Side-chain edits to a minibinder against a Nocardia YbaB/EbfC protein

The surface covered by the binder combines a short strand, its flanking loops and one face of a helix. It belongs to the target, a YbaB/EbfC family DNA-binding protein from Nocardia. All structures here are computed, and every statement about binding is a prediction drawn from a modeled interface, not a measurement.

Target sequence: MGGEHVDQRRARAEKIDEAIGVVRAQARAADRSMAIEVDAYGQITQIKLAPHAAAEGTQQLERTIIEQYRAARADAETQAHKVYEQFLRNEKKDAAPATPQPEWADPDDAQPVRLWANTR

Starting binder, 69 residues: SKTLWEKYVELFEEKGSPMAKQVVKQLDKLVELASGDPEKKEEVEKAAIRLLKEIYPDEFEEIKKEVLA

Computed backbone of the complex, before any changes:
Amino acid sequence: MGGEHVDQRRARAEKIDEAIGVVRAQARAADRSMAIEVDAYGQITQIKLAPHAAAEGTQQLERTIIEQYRAARADAETQAHKVYEQFLRNEKKDAAPATPQPEWADPDDAQPVRLWANTR
Amino acid sequence: SKTLWEKYVELFEEKGSPMAKQVVKQLDKLVELASGDPEKKEEVEKAAIRLLKEIYPDEFEEIKKEVLA
Repeated sequence: MGGEHVDQRRARAEKIDEAIGVVRAQARAADRSMAIEVDAYGQITQIKLAPHAAAEGTQQLERTIIEQYRAARADAETQAHKVYEQFLRNEKKDAAPATPQPEWADPDDAQPVRLWANTR
Repeated sequence: SKTLWEKYVELFEEKGSPMAKQVVKQLDKLVELASGDPEKKEEVEKAAIRLLKEIYPDEFEEIKKEVLA
């Protein structure tokens, strides 16, 4: 009985991790010199560089790759954030269907409170 | 003797994550295309090293220790 909330939280965290783990986002350069796909952890999961990708010099190659990488990473992070927020909304519905309680004012502590037998 | 980039390629192919290996392979194709111009090849190699540091910073720093050993 005592570990049930911990097990439920662990199982929910694992589901969130799985959903975030499949997030992918892609960016492509306008001149078709490259396409980069990134996951939510910032790892490139696919990259294609055309033979002409360095045709305008190495500084431009670097800027273009970094620009596309950052764009794909930001998109993947945004998608992962939406997944996380969706799970938080579902958790609130499941855990607390009642009207939010007043803040309790348990202000300064807590008096009542401290180390009595049934601490929450 | 091996260039700095060639050392990174060898070590990433040995120890890199599967996706880092794919990135290294793509960058090495660009280095190969520049091989007819040694100055251009060196510039592409330096750019490739900087890109690996940007994209895979933790793996890069670990492998860098072996490159500099």

Each mutant is compared with the parent, the best design so far, and its edits are dropped unless it becomes the new parent. The starting design cannot be placed reliably on the target, so its contacts are unknown.

The first mutant combines V23R in binder helix 2 with I55L in helix 3, making one small hydrophobic side chain long and charged and moving the branch point of another. The predicted effect is negative. No dependable binding mode emerges to explain it.

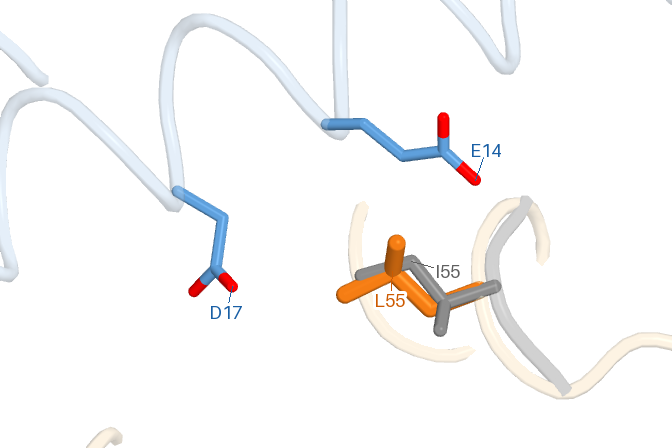
I55L near target Glu14 and Asp17, with the old binder laid onto the new pose, the old side chain gray, the new one orange and target residues blue. Dashes in these pictures mark polar contacts in a single prediction; some don't hold up in repeat predictions, and the text doesn't count them.

I55V shortens a side chain at the end of helix 3, while Y56W enlarges the aromatic ring in the following loop. The pair is predicted to impair binding, and the binder's placement stays uncertain.

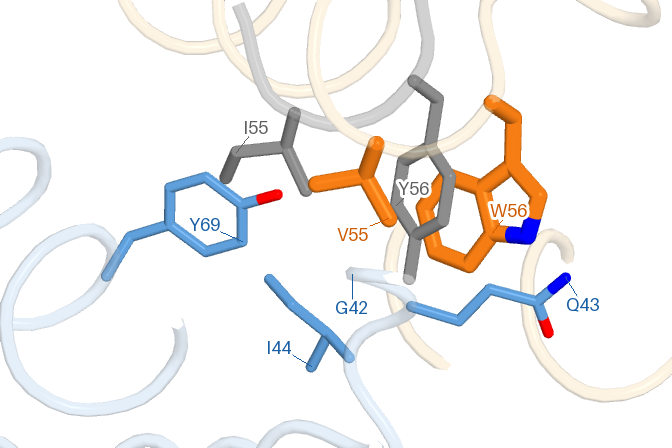
I55V and Y56W with target Gly42, Gln43, Ile44 and Tyr69.

L33P puts proline into helix 2, and V44L lengthens a hydrophobic side chain in helix 3. These edits are predicted to be tolerated, with no clear gain, and the parent stays. Proline usually strains a helix, but a design without a defined interface may have little to lose.

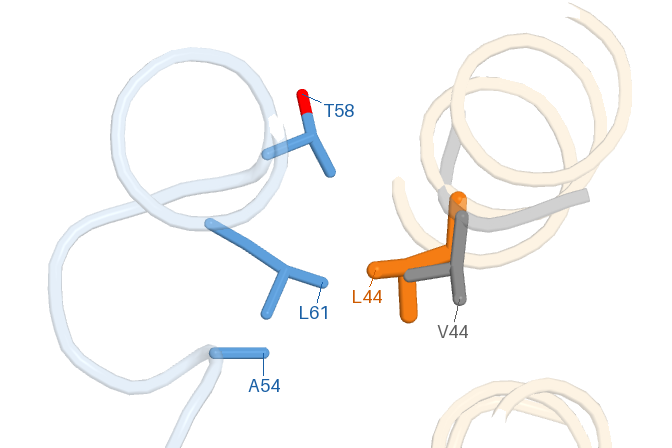
V44L with target Ala54, Thr58 and Leu61.

E43L and R50Y replace two charged residues of helix 3 with an aliphatic and an aromatic one. Predicted affinity falls. The added nonpolar surface does not settle the binder on the target.

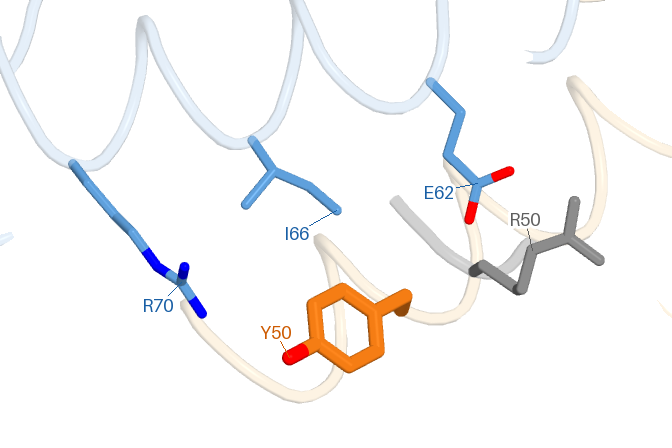
R50Y with target Glu62, Ile66 and Arg70.

M19L exchanges a flexible methionine in helix 2 for branched leucine, and A47N adds a polar amide to helix 3. The combination is predicted to be damaging. The modeled complex is too uncertain to show why.

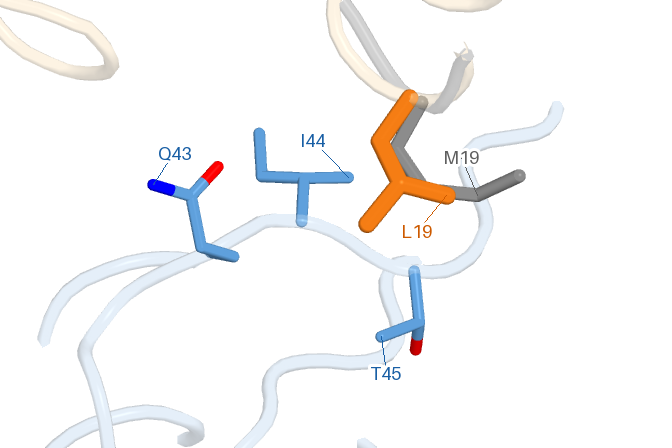
M19L with target Gln43, Ile44 and Thr45.

In helix 3, E43Q removes a negative charge and L51F introduces a bulky ring. Their predicted effect is negative, again without trustworthy contacts to interpret.

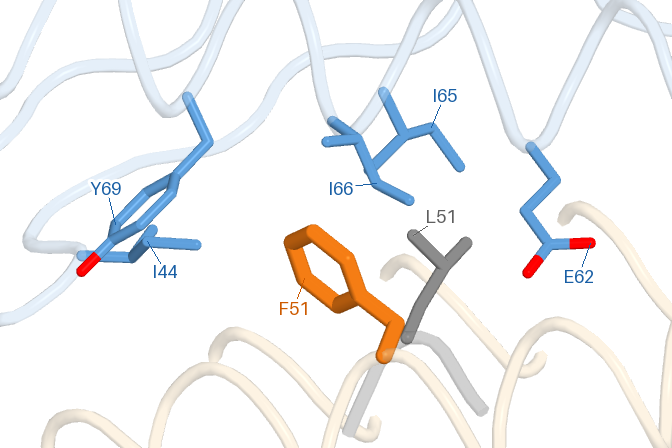
L51F with target Ile44, Glu62, Ile65, Ile66 and Tyr69.

R50V and E54D shorten two side chains one turn apart on helix 3, the first also losing its charge. This mutant is predicted to impair binding, and its placement is unresolved. Valine and aspartate both suit helices less well than the residues they replace, which may contribute.

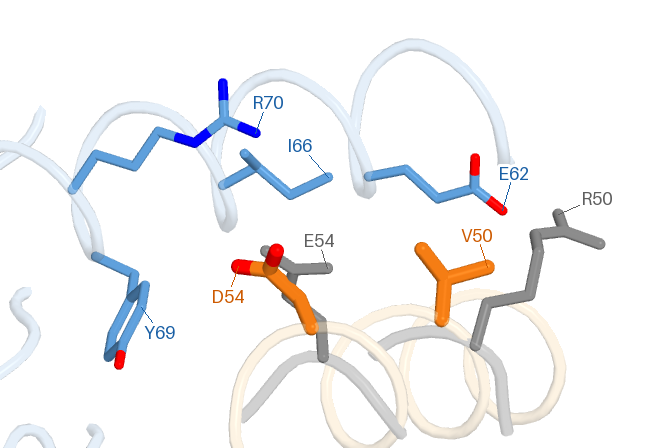
E54D and R50V with target Glu62, Ile66, Tyr69 and Arg70.

L33V trims a leucine in helix 2, and A47G removes a methyl group from helix 3. Predicted affinity declines. No reliable interface appears, though glycine could plausibly loosen its helix.

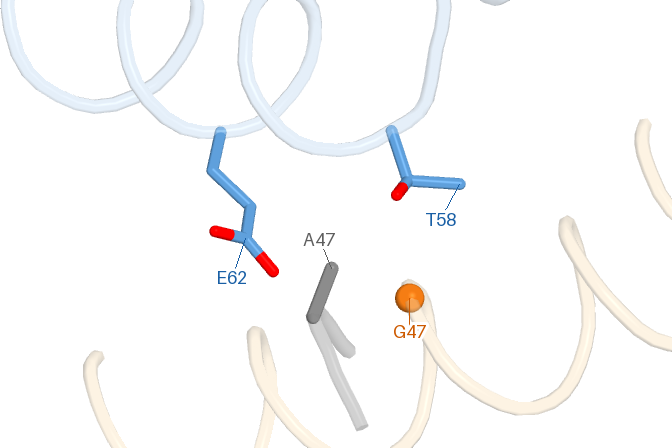
A47G with target Thr58 and Glu62.

Q22W and I55W install tryptophan in helices 2 and 3, respectively. Together they are predicted to be damaging. The two large rings leave the binding mode undefined.

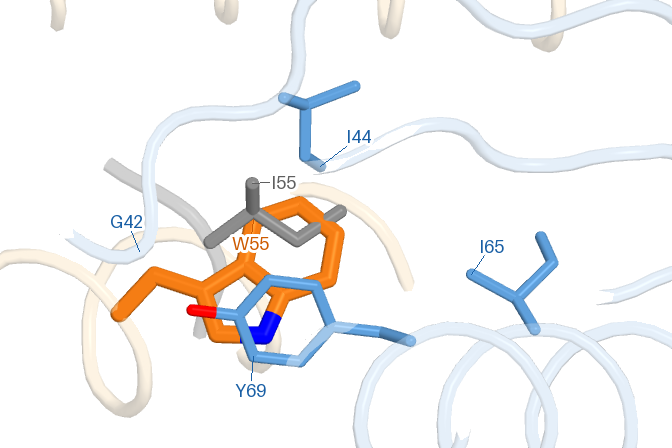
I55W with target Gly42, Ile44, Ile65 and Tyr69.

Q22L makes a polar position in helix 2 hydrophobic, and L51I moves a side-chain branch closer to the backbone of helix 3. Predicted affinity rises sharply, and this mutant becomes the parent. The binder now has a well-defined placement, with its Ile51 resting against Glu62 and Ile65 of the target helix and its Leu22 grazing target Ile44, Thr45 and Ile47 along the strand. Medium-sized aliphatic groups probably suit these largely nonpolar patches, but this comparison cannot divide the credit.

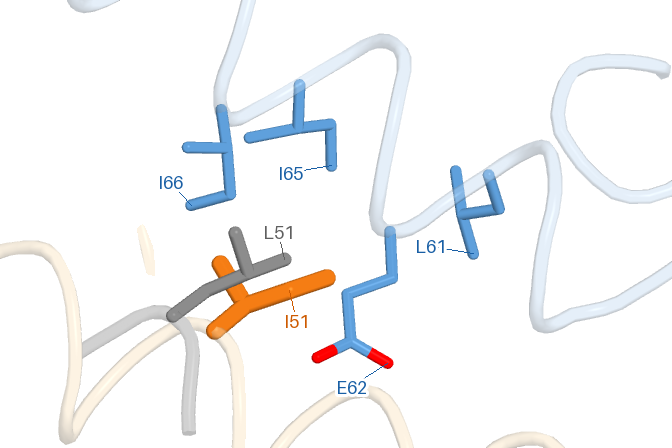
L51I with target Leu61, Glu62, Ile65 and Ile66.

L30M and L33V alter two leucines of helix 2. In the parent, Leu30 sits against target Leu49, Ala53 and Leu61, and Leu33 lies on target Pro51. The predicted effect is strongly negative, and the binder can no longer be placed reliably. Flexible methionine may fill the hydrophobic patch less snugly, or valine may fall short of the proline.

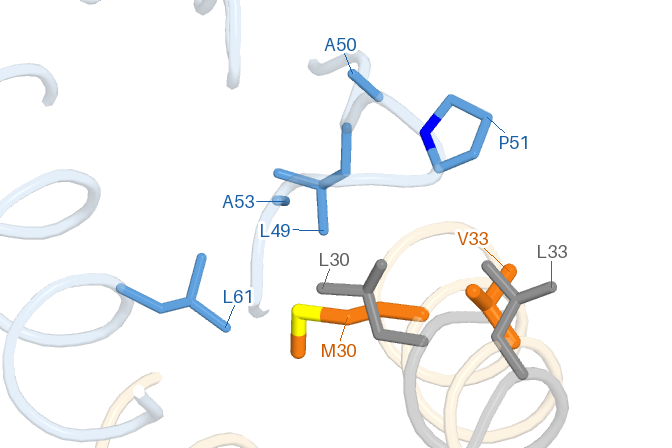
L30M and L33V with target Leu49, Ala50, Pro51, Ala53 and Leu61.

S35K changes a helix 2 serine that has no lasting target contact, and E43S changes a helix 3 glutamate that brushes target Thr58. The pair is predicted to impair binding severely. Binder Lys35 still lacks a steady partner, while Ser43 settles against target Thr58 and the binder shifts. The closer local contact may come at the cost of a poorer overall fit.

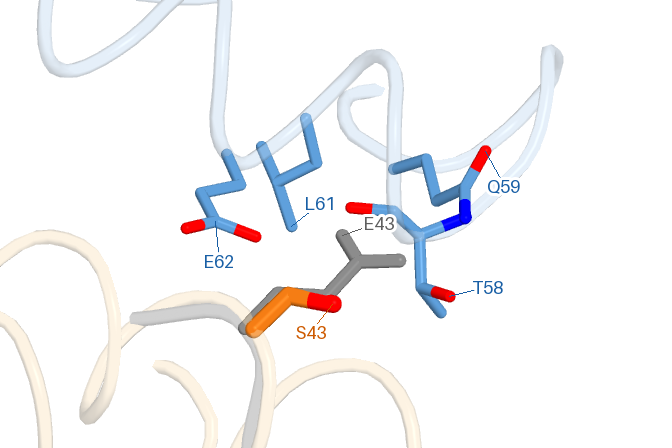
E43S with target Thr58, Gln59, Leu61 and Glu62, the old binder laid onto the new pose.

L22A cuts back the leucine that skims target Ile44, Thr45 and Ile47, and E43R reverses the charge beside target Thr58. Predicted affinity falls steeply, and the defined binding mode is lost. Reduced hydrophobic cover of the strand is one possible cause, and the long cationic arginine is another.

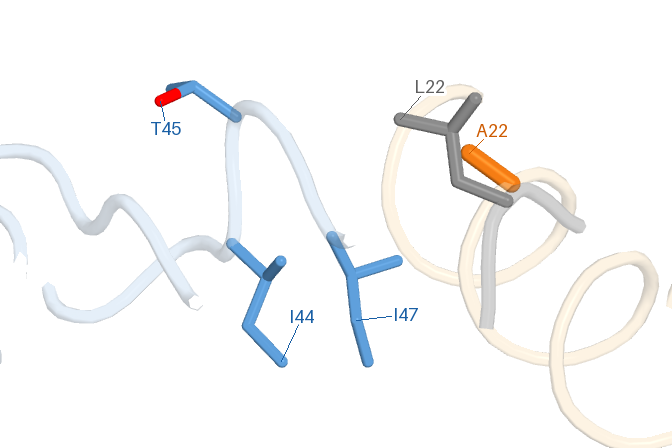
L22A with target Ile44, Thr45 and Ile47.

V44R and I55A both lie in helix 3, where binder Val44 contacts target Thr58 and binder Ile55 nestles among target Ile44, Ile66 and Tyr69. These edits are predicted to be highly damaging, leaving no dependable placement. Alanine is probably too small for that hydrophobic cluster, and arginine may be hard to accommodate where valine fits.

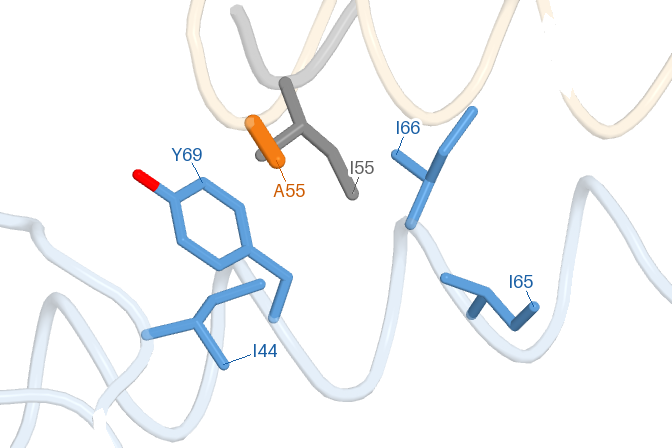
I55A with target Ile44, Ile65, Ile66 and Tyr69.

Q26A removes a helix 2 glutamine that lies across target Ile47, Lys48 and Leu49 and hydrogen-bonds to the backbone of the last. E43D shortens the glutamate at the edge of target Thr58. The predicted effect is large and negative. Binder Asp43 keeps its light contact, but Ala26 loses both the hydrogen bond and the contact with target Lys48. Binder Val23 and Leu27 also lose their packing against target Ile47 and Leu49, respectively. This suggests that a long polar side chain at position 26 holds helix 2 to the strand, although E43D may share the cost.

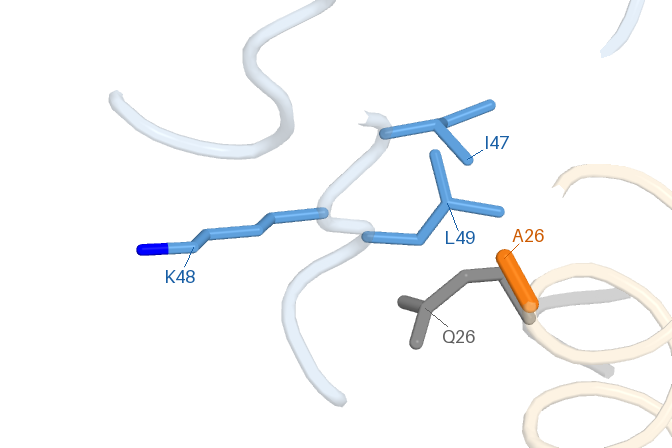
Q26A with target Ile47, Lys48 and Leu49.

Q26E replaces the same strand-bound glutamine with an acid of similar shape, and Y56R replaces a loop tyrosine in slight contact with target Ile44. The mutant is predicted to improve binding and becomes the parent. Binder Glu26 retains the strand contacts and the modeled backbone hydrogen bond, while Arg56 just reaches target Gln43. Elsewhere, binder Met19 gains contacts with target Ile44 and Tyr69, binder Val23 eases away from target Ile44 and Ile47, and binder Lys29 approaches the likewise positive target Lys48. The glutamate may offset that repulsion, and the methionine's new packing may help, but neither edit is tested alone.

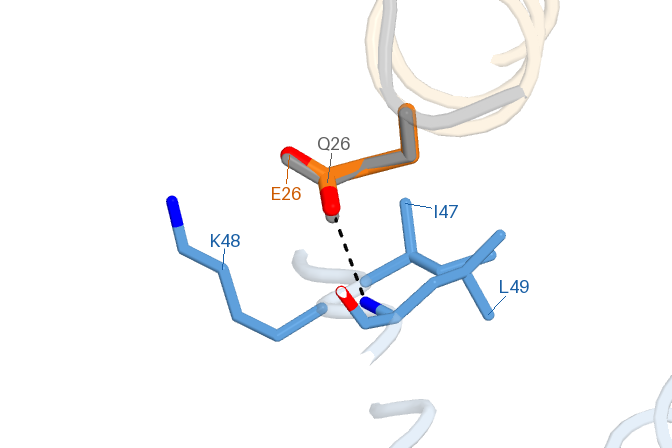
Q26E with target Ile47, Lys48 and Leu49.

V23I enlarges a valine that now only grazes target Ile44 and Ile47, and E26D shortens the glutamate bonded to the backbone of target Leu49. Predicted affinity drops markedly, and the placement becomes uncertain. Aspartate keeps the charge but may lack the reach for that bond, while isoleucine could crowd the strand.

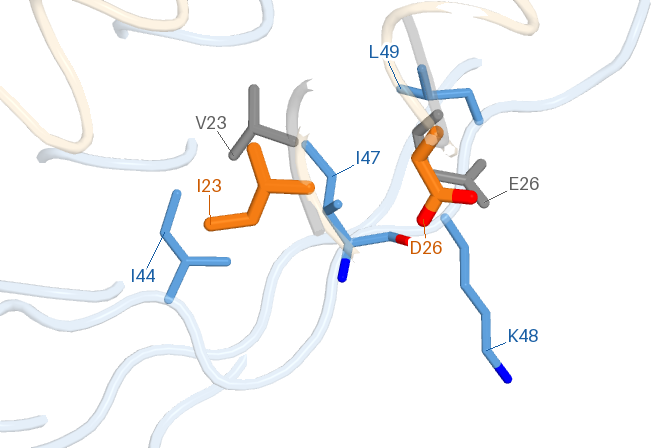
E26D and V23I with target Ile44, Ile47, Lys48 and Leu49.

K15R changes a helix 1 lysine with no persistent target contact, and L22Q restores glutamine where leucine now rests on target Thr45. The pair is predicted to be very damaging. Binder Arg15 finds no steady partner, and Gln22 lies against target Ile47 instead. Binder Met19 trades target Gln43 and Tyr69 for Thr45, and binder Val23 closes on target Ile44. Because position 15 stays out of the interface, losing the leucine is the likelier cause.

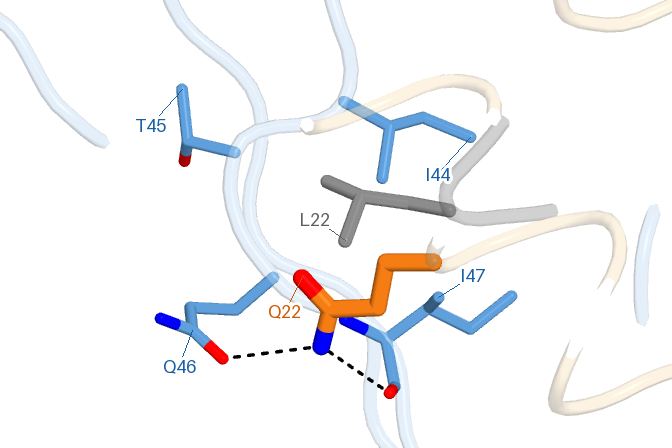
L22Q with target Ile44, Thr45, Gln46 and Ile47.

The best design overall carries Q22L, Q26E, L51I and Y56R. Its interface is modeled with confidence, and it is predicted to bind far better than the start.

Final sequence: SKTLWEKYVELFEEKGSPMAKLVVKELDKLVELASGDPEKKEEVEKAAIRILKEIRPDEFEEIKKEVLA

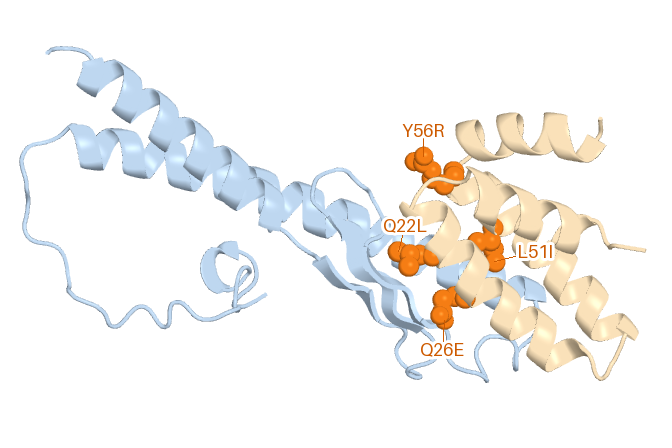
The whole final complex, with the target pale blue, the binder pale orange and the side chains that differ from the start as orange spheres.

The predictions favor a binder that lays one helix along the target's strand and another against its helix. On helix 2, they favor nonpolar side chains: Met19 on target Gln43, Ile44 and Tyr69, Leu22 on target Thr45, Leu27 on target Leu49, Leu30 on target Leu49, Ala53 and Leu61, and Leu33 on target Pro51. Between these, binder position 26 appears to need the length and polarity of glutamate or glutamine to reach the backbone of target Leu49.

On helix 3, the favored design has compact Val44 and Ala47 against target Thr58, Ile51 against target Glu62 and Ile65, and Ile55 among target Ile44, Ile66 and Tyr69. Salt bridges border this core, joining binder Arg50 to target Glu62 and binder Glu54 to target Arg70.

Since the edits come in pairs, cautions about single positions are inferences. The predictions argue against shortening binder residue 26, making Leu22 small or polar, exchanging Leu30, replacing Glu43, or giving Ile55 a different size or shape. They favor well-fitted aliphatic side chains in the core over added aromatic bulk or charge.